The target is a TRAM domain-containing protein from Natrialbaceae: MTELTIPRDAGTEEASALVKEHVAVGDKVEIREADRTGGDDVAMTGEVTGIEPGYLELDGQSPKNGSPRYDEIRTVTRVDAETGGH

The starting binder is an antibody Fv, with heavy (HC) and light (LC) chains each numbered sequentially: VH: QVQLVQSGAEVRKPGASVTVSCKTSGYNSDKHAIVWVRQAPGQGLEWMGVISPSGTLTYFAQKFKGRVTLTRDTSTSTVFMELSSLRSDDTAIYYCARMPNEPDDYANEDLGPFWGQGTLVTVSS VL: DIVMTQSPLSLPVTPGEAASISCRSSQSLLDKKGYNQLDWYLQKPGQSPQLLIYLASNRYTGVPHRFSGSGSGTEFTLKISRVEAEDVGVYYCMQDYFRYTFGQGTKVEIK

The two are predicted to dock like this:
């Protein structure tokens, strides 16, 4: 199972716990934000470099520079390493 | 010293696309995210999006999703911002910036923030 | 998105007077590590923005002591104790708690 879907009603603590069980530092992941109003989908990819109290660190970045906070995550998919992927 | 140097002014017609480049140099220039901000004439600053050091992590303001693309060429230390389906209200000065990543970064002058000089993009028929 | 609201939008001042600019966010900018993710920028005429205050209350390197920031959570204030002619420009608050959002700007000018 490579994809985690976070329940829509999950709070930050539940989302954090689910993510921490699903990924490890060094994993390459795709993150999607659930559409709350229809049609919108935010996808990002990166390497997990830290599992912080409030956010999943991707590529060494803080939340302002792209790393998602746990309450913004709808799905986390572990992906195989790929060349040229964005 | 860290520098961000942007490409020159552009003129486009509505419906076209434009690409603005941002070349970074200086200490650890390839190790930081690049943020894009624009400013229409007489208007405030508006964040557009961000691209990670490797270029694999990008996120865009909702207003620009589907129209803006950020790419990064690490061999030339250059980030590219492409804005498509241009409209007259896309006329603005476009800035790239290198922002501090962590709270402690602000105490180190080498870690920013650093801003490009701005690039005027004019969209007119 | 986090909405940032500045007040006032225009601030004519006499040199030597104090100035105060407020910034309100639509949600708290206080992170779990105790940092208020709020910066203040000045854009002088014809220039790129320059950082004045980071993390609500810290002066950036080289910024004169007449500039100070305060506030926490959703309400923040920039104060200039004695405005000088070189302080004219547009002041922006910016949140970086979740990506980036700027306030509308406050134009400070000599009257």
């Amino acid at each position: 199972m490579t994809e985690l879907t976070i329940p829509r009603d999950a709070g930050t603590e539940e989302a954090s716990a689910l993510v921490k069980e699903h990924v490890a530092v060094g994993d390459k992941v795709e993150i999607r934000e659930a559409d709350r109003t229809g049609g919108d989908d935010v996808a990002m990819t990166g390497e997990v470099t830290g599992i912080e109290p409030g956010y999943l660190e991707l590529d060494g970045q803080s939340p302002k520079n792209g790393s998602p906070r746990y309450d913004e995550i709808r799905t986390v998919t572990r992906v195989d390493a790929e060349t040229g992927g964005h | 010293q860290v520098q961000l140097v942007q490409s020159g002014a552009e003129v486009r017609k509505p419906g076209a696309s434009v690409t603005v480049s941002c070349k970074t140099s200086g200490y650890n220039s390839d190790k930081h995210a690049i943020v894009w901000v624009r400013q229409a004439p007489g208007q405030g600053l508006e964040w557009m999006g961000v691209i990670s050091p490797s270029g694999t992590l990008t996120y865009f303001a909702q207003k620009f999703k589907g129209r803006v693309t950020l790419t990064r060429d690490t061999s030339t230390s250059t980030v590219f911002m492409e804005l498509s389906s241009l409209r007259s209200d896309d006329t603005a000065i476009y800035y790239c910036a290198r922002m501090p990543n962590e709270p402690d970064d602000y105490a180190n002058e080498d870690l920013g923030p650093f801003w490009g000089q701005g690039t005027l993009v004019t969209v007119s028929s | 998105d986090i909405v940032m609201t500045q007040s006032p939008l225009s601030l004519p001042v006499t040199p030597g007077e104090a100035a105060s600019i407020s910034c309100r966010s639509s949600q708290s900018l206080l992170d779990k590590k105790g940092y208020n993710q709020l910066d203040w920028y000045l854009q002088k005429p014809g220039q790129s923005p320059q950082l004045l205050i980071y993390l609500a209350s810290n002066r950036y390197t080289g910024v004169p002591h007449r500039f100070s920031g305060s506030g926490s959570g959703t309400e923040f204030t920039l104060k200039i104790s004695r405005v000088e002619a070189e302080d004219v420009g547009v002041y922006y608050c910016m949140q970086d708690y979740f990506r980036y959002t700027f306030g509308q700007g406050t134009k400070v000018e000599i009257k």

The site centres on the target loop from D59 to G66, with neighbouring strand residues M44, T45 and L58 and helix residue E72. None of these binders has been made or assayed, so all structures and binding effects are predictions.

The first mutant combines HC A33->F, HC G55->Y and LC D96->E. The alanine rests on target N65, the glycine has no stable contact, and the aspartate forms a salt bridge with target K64. The mutant is predicted to bind worse than the starting design, which stays the running best. It cannot be placed reliably on the target; crowding by the larger side chains is one possible cause.

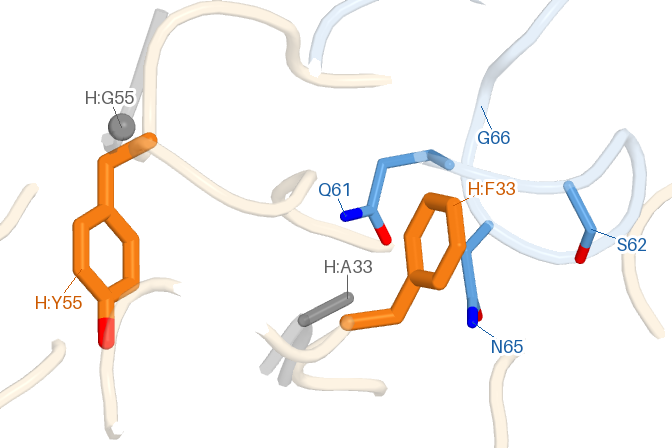
HC A33->F and G55->Y are overlaid on the earlier pose near target Q61, S62, N65 and G66, with old side chains gray, new ones orange and the target blue. In every panel, a dashed line is a polar contact in that particular model; a bond that most other predictions lack is treated as absent in the text.

HC T58->R replaces a CDR-H2 threonine that grazes target M44. Predicted binding is about the same, and the threonine stays. Although LC K32 gains contact with target P53, the arginine only brushes target V42, suggesting a peripheral position.

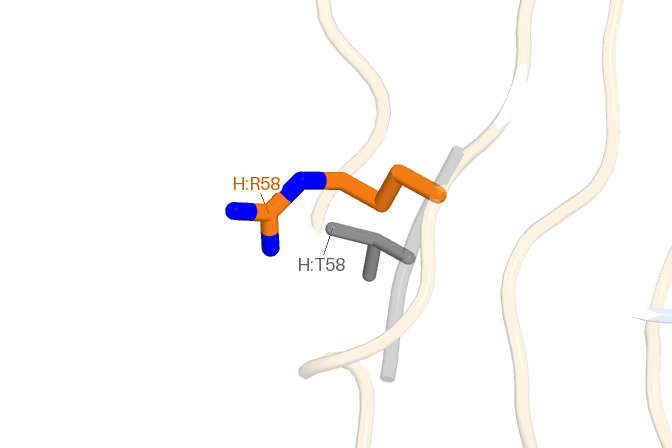
The replacement HC T58->R is shown close up.

HC L57->A shortens a CDR-H2 leucine lying against target M44, L58, Q61 and G66. The mutant comes out ahead in the prediction and becomes the running best. Alanine makes no steady contact, but the binder shifts: LC K33 pairs with target E52 and meets target P53, while HC N101 loses its hydrogen bond to target N65. The benefit may come from this repositioning.

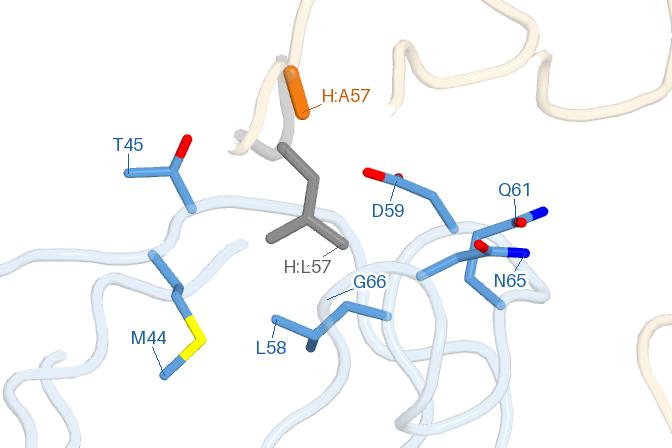
HC L57->A is shown with target M44, L58, Q61 and G66.

HC Y59->G, E102->Y and Y106->H come together. HC Y59 lies against target M44, N65 and G66. In CDR-H3, E102 hydrogen-bonds to target Y55 near the like-charged target E57, and Y106 hydrogen-bonds to target K64. The set is expected to reduce affinity greatly and is dropped. No dependable pose emerges to show which replacement matters.

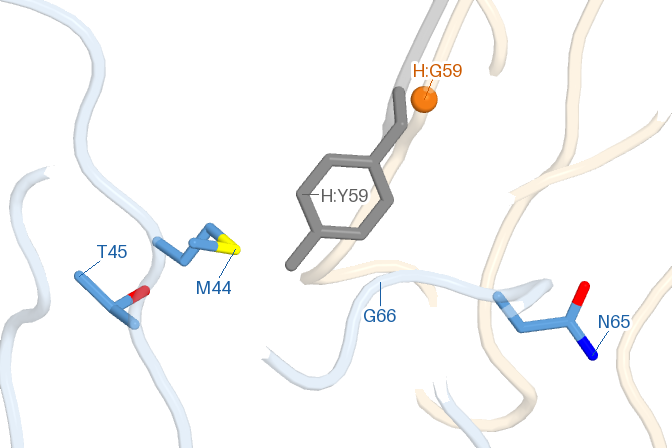
HC Y59->G is overlaid on the earlier pose near target M44, N65 and G66.

LC K32->R alters a CDR-L1 lysine touching target T12, P53 and G54. The mutant comes out behind in the prediction, so lysine remains. Arginine keeps target T12 and G54, loses P53 and adds a salt bridge to E13. These contacts do not readily explain the decline.

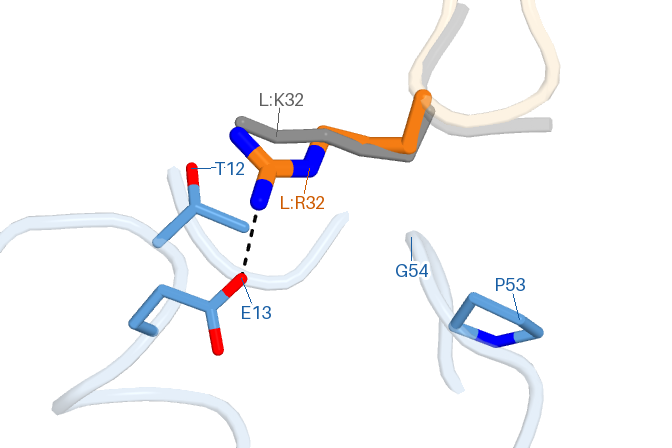
LC K32->R appears beside target T12, E13, P53 and G54.

LC Y100->P replaces a CDR-L3 tyrosine that leans on target K64 and hydrogen-bonds to target N65. It is predicted to bind worse and is set aside. Proline holds neither contact, and the binder shifts, gaining hydrogen bonds elsewhere but losing that between the HC P100 backbone and target K64. A rigid residue with no hydrogen-bond donor probably serves this polar loop poorly.

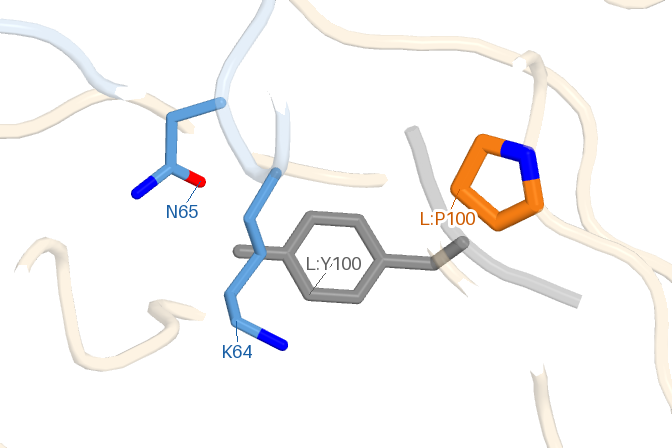
LC Y100->P is shown with target K64 and N65.

LC Y100->K changes the same tyrosine beside target K64 and N65. This replacement is expected to enhance affinity and joins the running best. Lysine hydrogen-bonds to the backbone of target K64, HC S52 and S54 bond to target D59, and HC N101 regains target N65. The HC P100 bond to target K64 and the LC K33 contact with target P53 are lost. A flexible donor may suit the loop better than either ring.

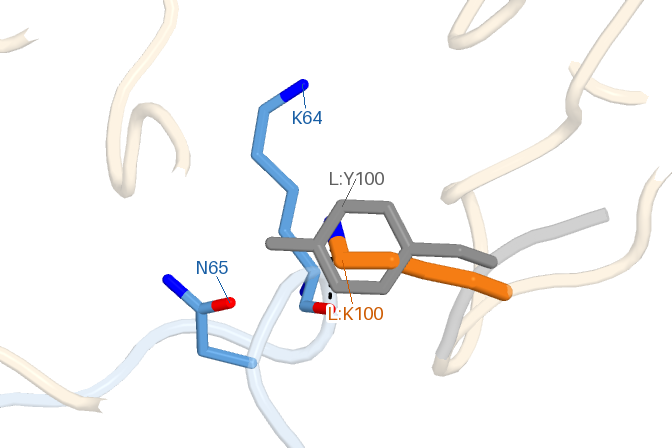
LC Y100->K is shown with target K64 and N65.

HC S54->K replaces a CDR-H2 serine hydrogen-bonded to target D59. The prediction is essentially level, and serine is retained. Lysine forms a salt bridge with target E47 instead, apparently exchanging one polar contact for another of similar worth.

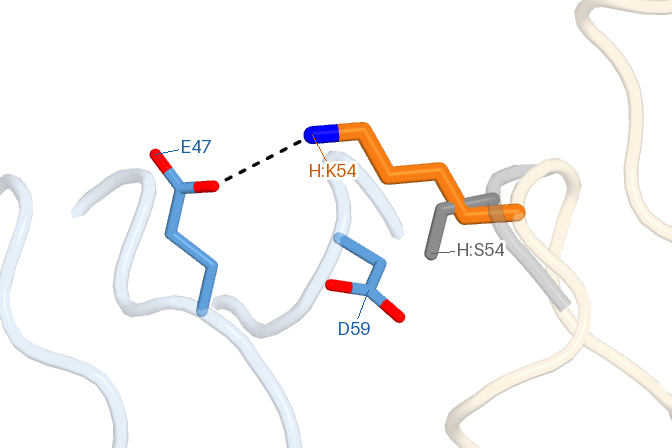
HC S54->K appears with target E47 and D59.

HC E102->Y removes a negative charge close to target E57. Expected affinity hardly moves, and the running best stands. Tyrosine hydrogen-bonds to target E57 and the G60 backbone and rests on S62. The cost of stripping water from these polar groups may offset the new bonds.

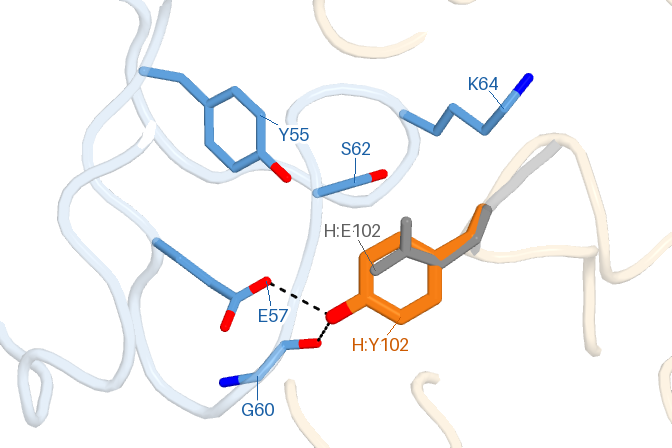
HC E102->Y is shown among target E57, G60 and S62.

HC P100->Y enlarges a CDR-H3 residue that only skims target K64 and N65. Predicted binding is again similar, and proline stays. Tyrosine skims the same residues, so its extra bulk seems to go unused.

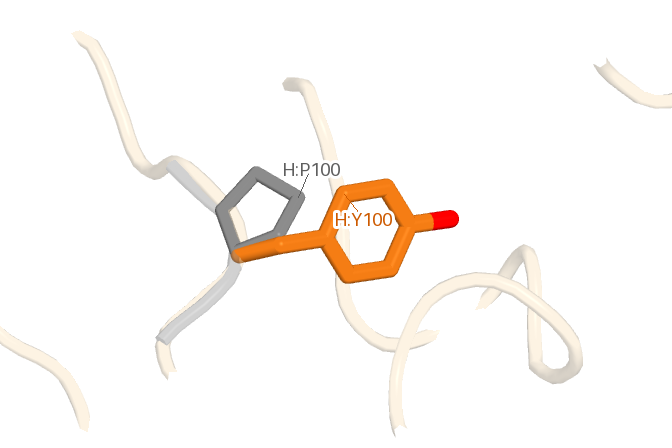
The replacement HC P100->Y is shown close up.

HC V50->Q, T56->N and Y59->N place amides along CDR-H2. The valine touches target N65, the threonine hydrogen-bonds to target D59 and, through its backbone, T45, and the tyrosine covers target M44 and G66. The mutant comes out far behind in the prediction and is discarded. Glutamine bonds to the backbone of target N65, but both asparagines make only glancing contact, and several LC contacts disappear. Lost packing and hydrogen bonds plausibly outweigh the gain, though no single replacement can be blamed.

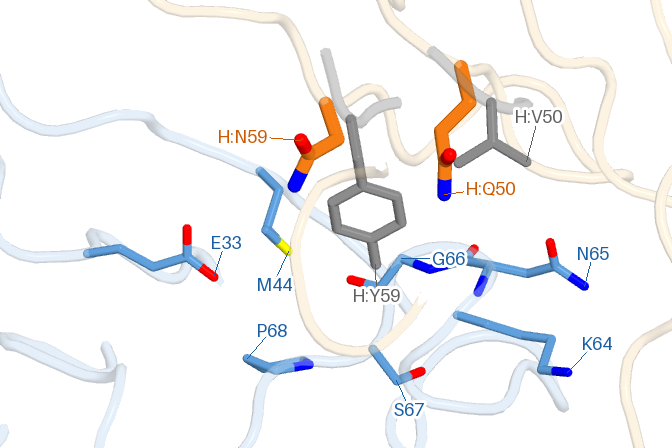
HC Y59->N and V50->Q appear with target E33, M44, N65 and G66.

Another mutant joins HC V50->Q with HC S52->H and Y106->E. The original residues meet target N65, D59 and K64 respectively, the latter two through hydrogen bonds. It is predicted to bind much worse and is not kept. Its placement is too uncertain for contacts to explain why.

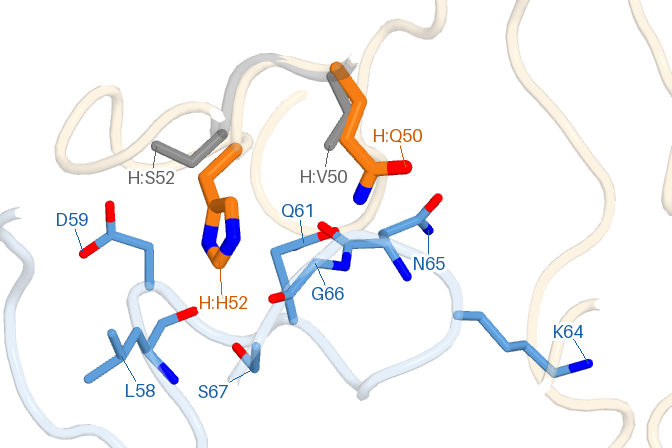
HC S52->H and V50->Q are overlaid on the earlier pose near target D59, Q61 and N65.

HC Y106->E alone replaces the tyrosine hydrogen-bonded to target K64. The mutant comes out about even in the prediction and is not adopted. Glutamate forms a salt bridge with that lysine, while LC Q37 loses its bond to it, probably a balanced trade. The preceding loss therefore likely involves HC V50->Q, S52->H or the combination.

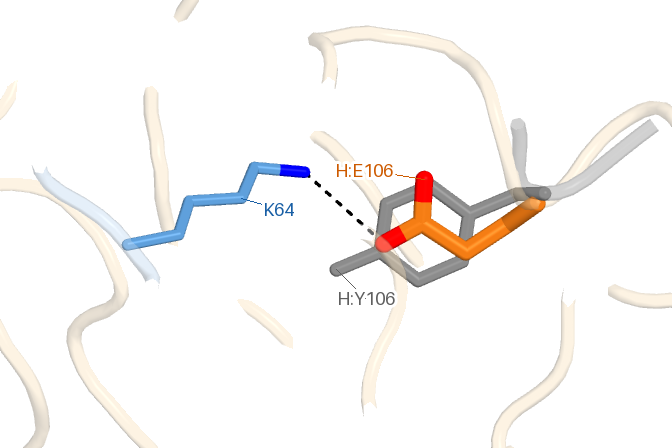
HC Y106->E is shown beside target K64.

HC S54->K, HC A57->L and LC F98->D are made together. The serine bonds to target D59, the alanine grazes target T45 and D59, and the CDR-L3 phenylalanine lies on target R69 and E72. The mutant is predicted to bind better and becomes the running best. The restored leucine again nestles against target M44, L58, Q61 and G66, and LC R99 gains a salt bridge to target E72. The lysine merely brushes target D59, and the aspartate has no stable partner. Both the packing and the charge pair may help, but their shares cannot be separated. Since removing this leucine was favored earlier, its value seems to depend on the surrounding sequence and pose.

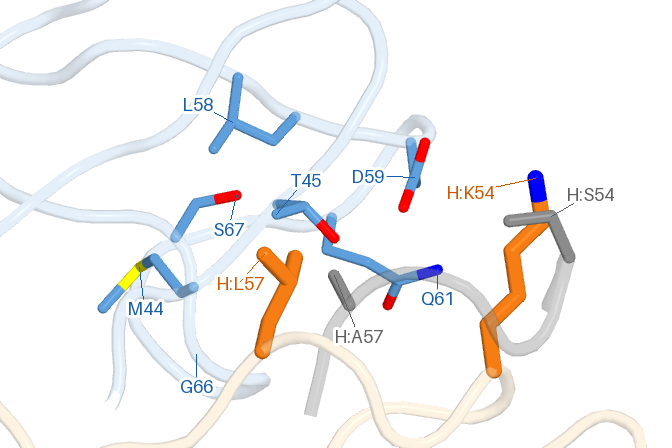
HC A57->L and S54->K appear with target M44, L58, D59, Q61 and G66.

HC L57->F puts a ring in place of the leucine on target M44, L58, Q61 and G66. Expected affinity is little changed, so leucine stays. Phenylalanine keeps those partners and adds packing and a backbone hydrogen bond with target D59. The patch appears to accept either large hydrophobic side chain.

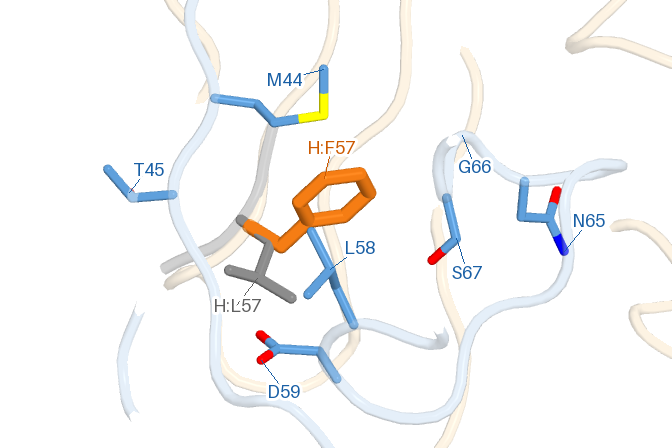
HC L57->F is shown near target M44, L58, D59 and G66, with the earlier binder overlaid on the new pose.

HC A33->P, S52->I and L57->V change the CDR-H1 alanine against target N65, a serine grazing target Q61, and the leucine on the target M44 patch. The set is expected to reduce affinity sharply and is rejected. The binder shifts, with proline and isoleucine both against target N65, while valine reaches only target M44. Despite new contacts from HC Y59 and F60, crowding at the loop and thinner packing may together account for the loss.

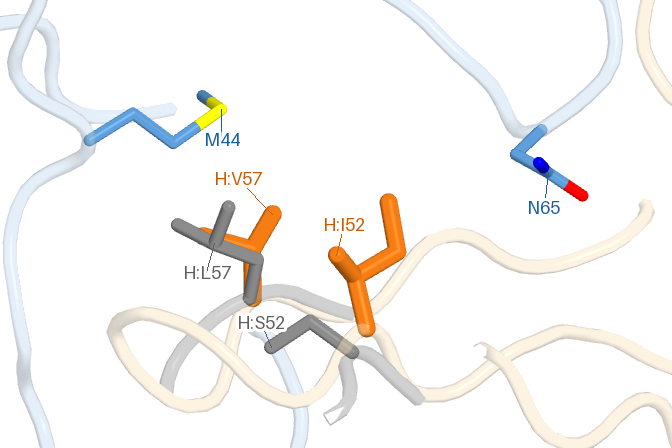
HC L57->V and S52->I are shown near target M44 and N65, with the earlier binder overlaid on the new pose.

The best design overall carries HC S54->K, LC F98->D and LC Y100->K, and is predicted to bind far better than the start: VH: QVQLVQSGAEVRKPGASVTVSCKTSGYNSDKHAIVWVRQAPGQGLEWMGVISPKGTLTYFAQKFKGRVTLTRDTSTSTVFMELSSLRSDDTAIYYCARMPNEPDDYANEDLGPFWGQGTLVTVSS VL: DIVMTQSPLSLPVTPGEAASISCRSSQSLLDKKGYNQLDWYLQKPGQSPQLLIYLASNRYTGVPHRFSGSGSGTEFTLKISRVEAEDVGVYYCMQDYDRKTFGQGTKVEIK

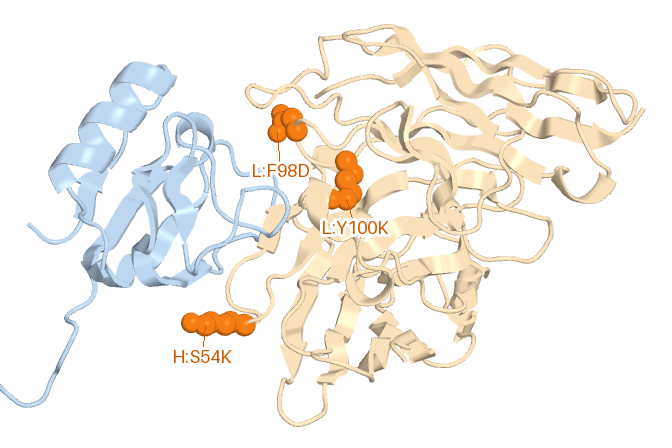
The final complex shows the target in pale blue and the binder in pale orange, with changed side chains as orange spheres.

The predictions favor a binder that surrounds target K64 and N65 with polar partners. In the confidently modelled final interface, acidic LC D96 and the amide of LC Q37 hold the lysine, while HC N101 hydrogen-bonds to the asparagine and small HC A33 and V50 rest against it. At LC 100, lysine is preferred to tyrosine. Nearby, HC 57 takes leucine or phenylalanine against target M44 and L58 in the final setting, and basic LC R99 and framework residue HC K65 pair with target E72 and E33.

The predictions disfavor proline at LC 100, arginine at LC 32, and combinations that enlarge HC 33, 50 or 52 or remove the ring of HC Y59. An added salt bridge or hydrogen bond does not by itself promise better predicted binding, so each should be weighed against the contacts it displaces.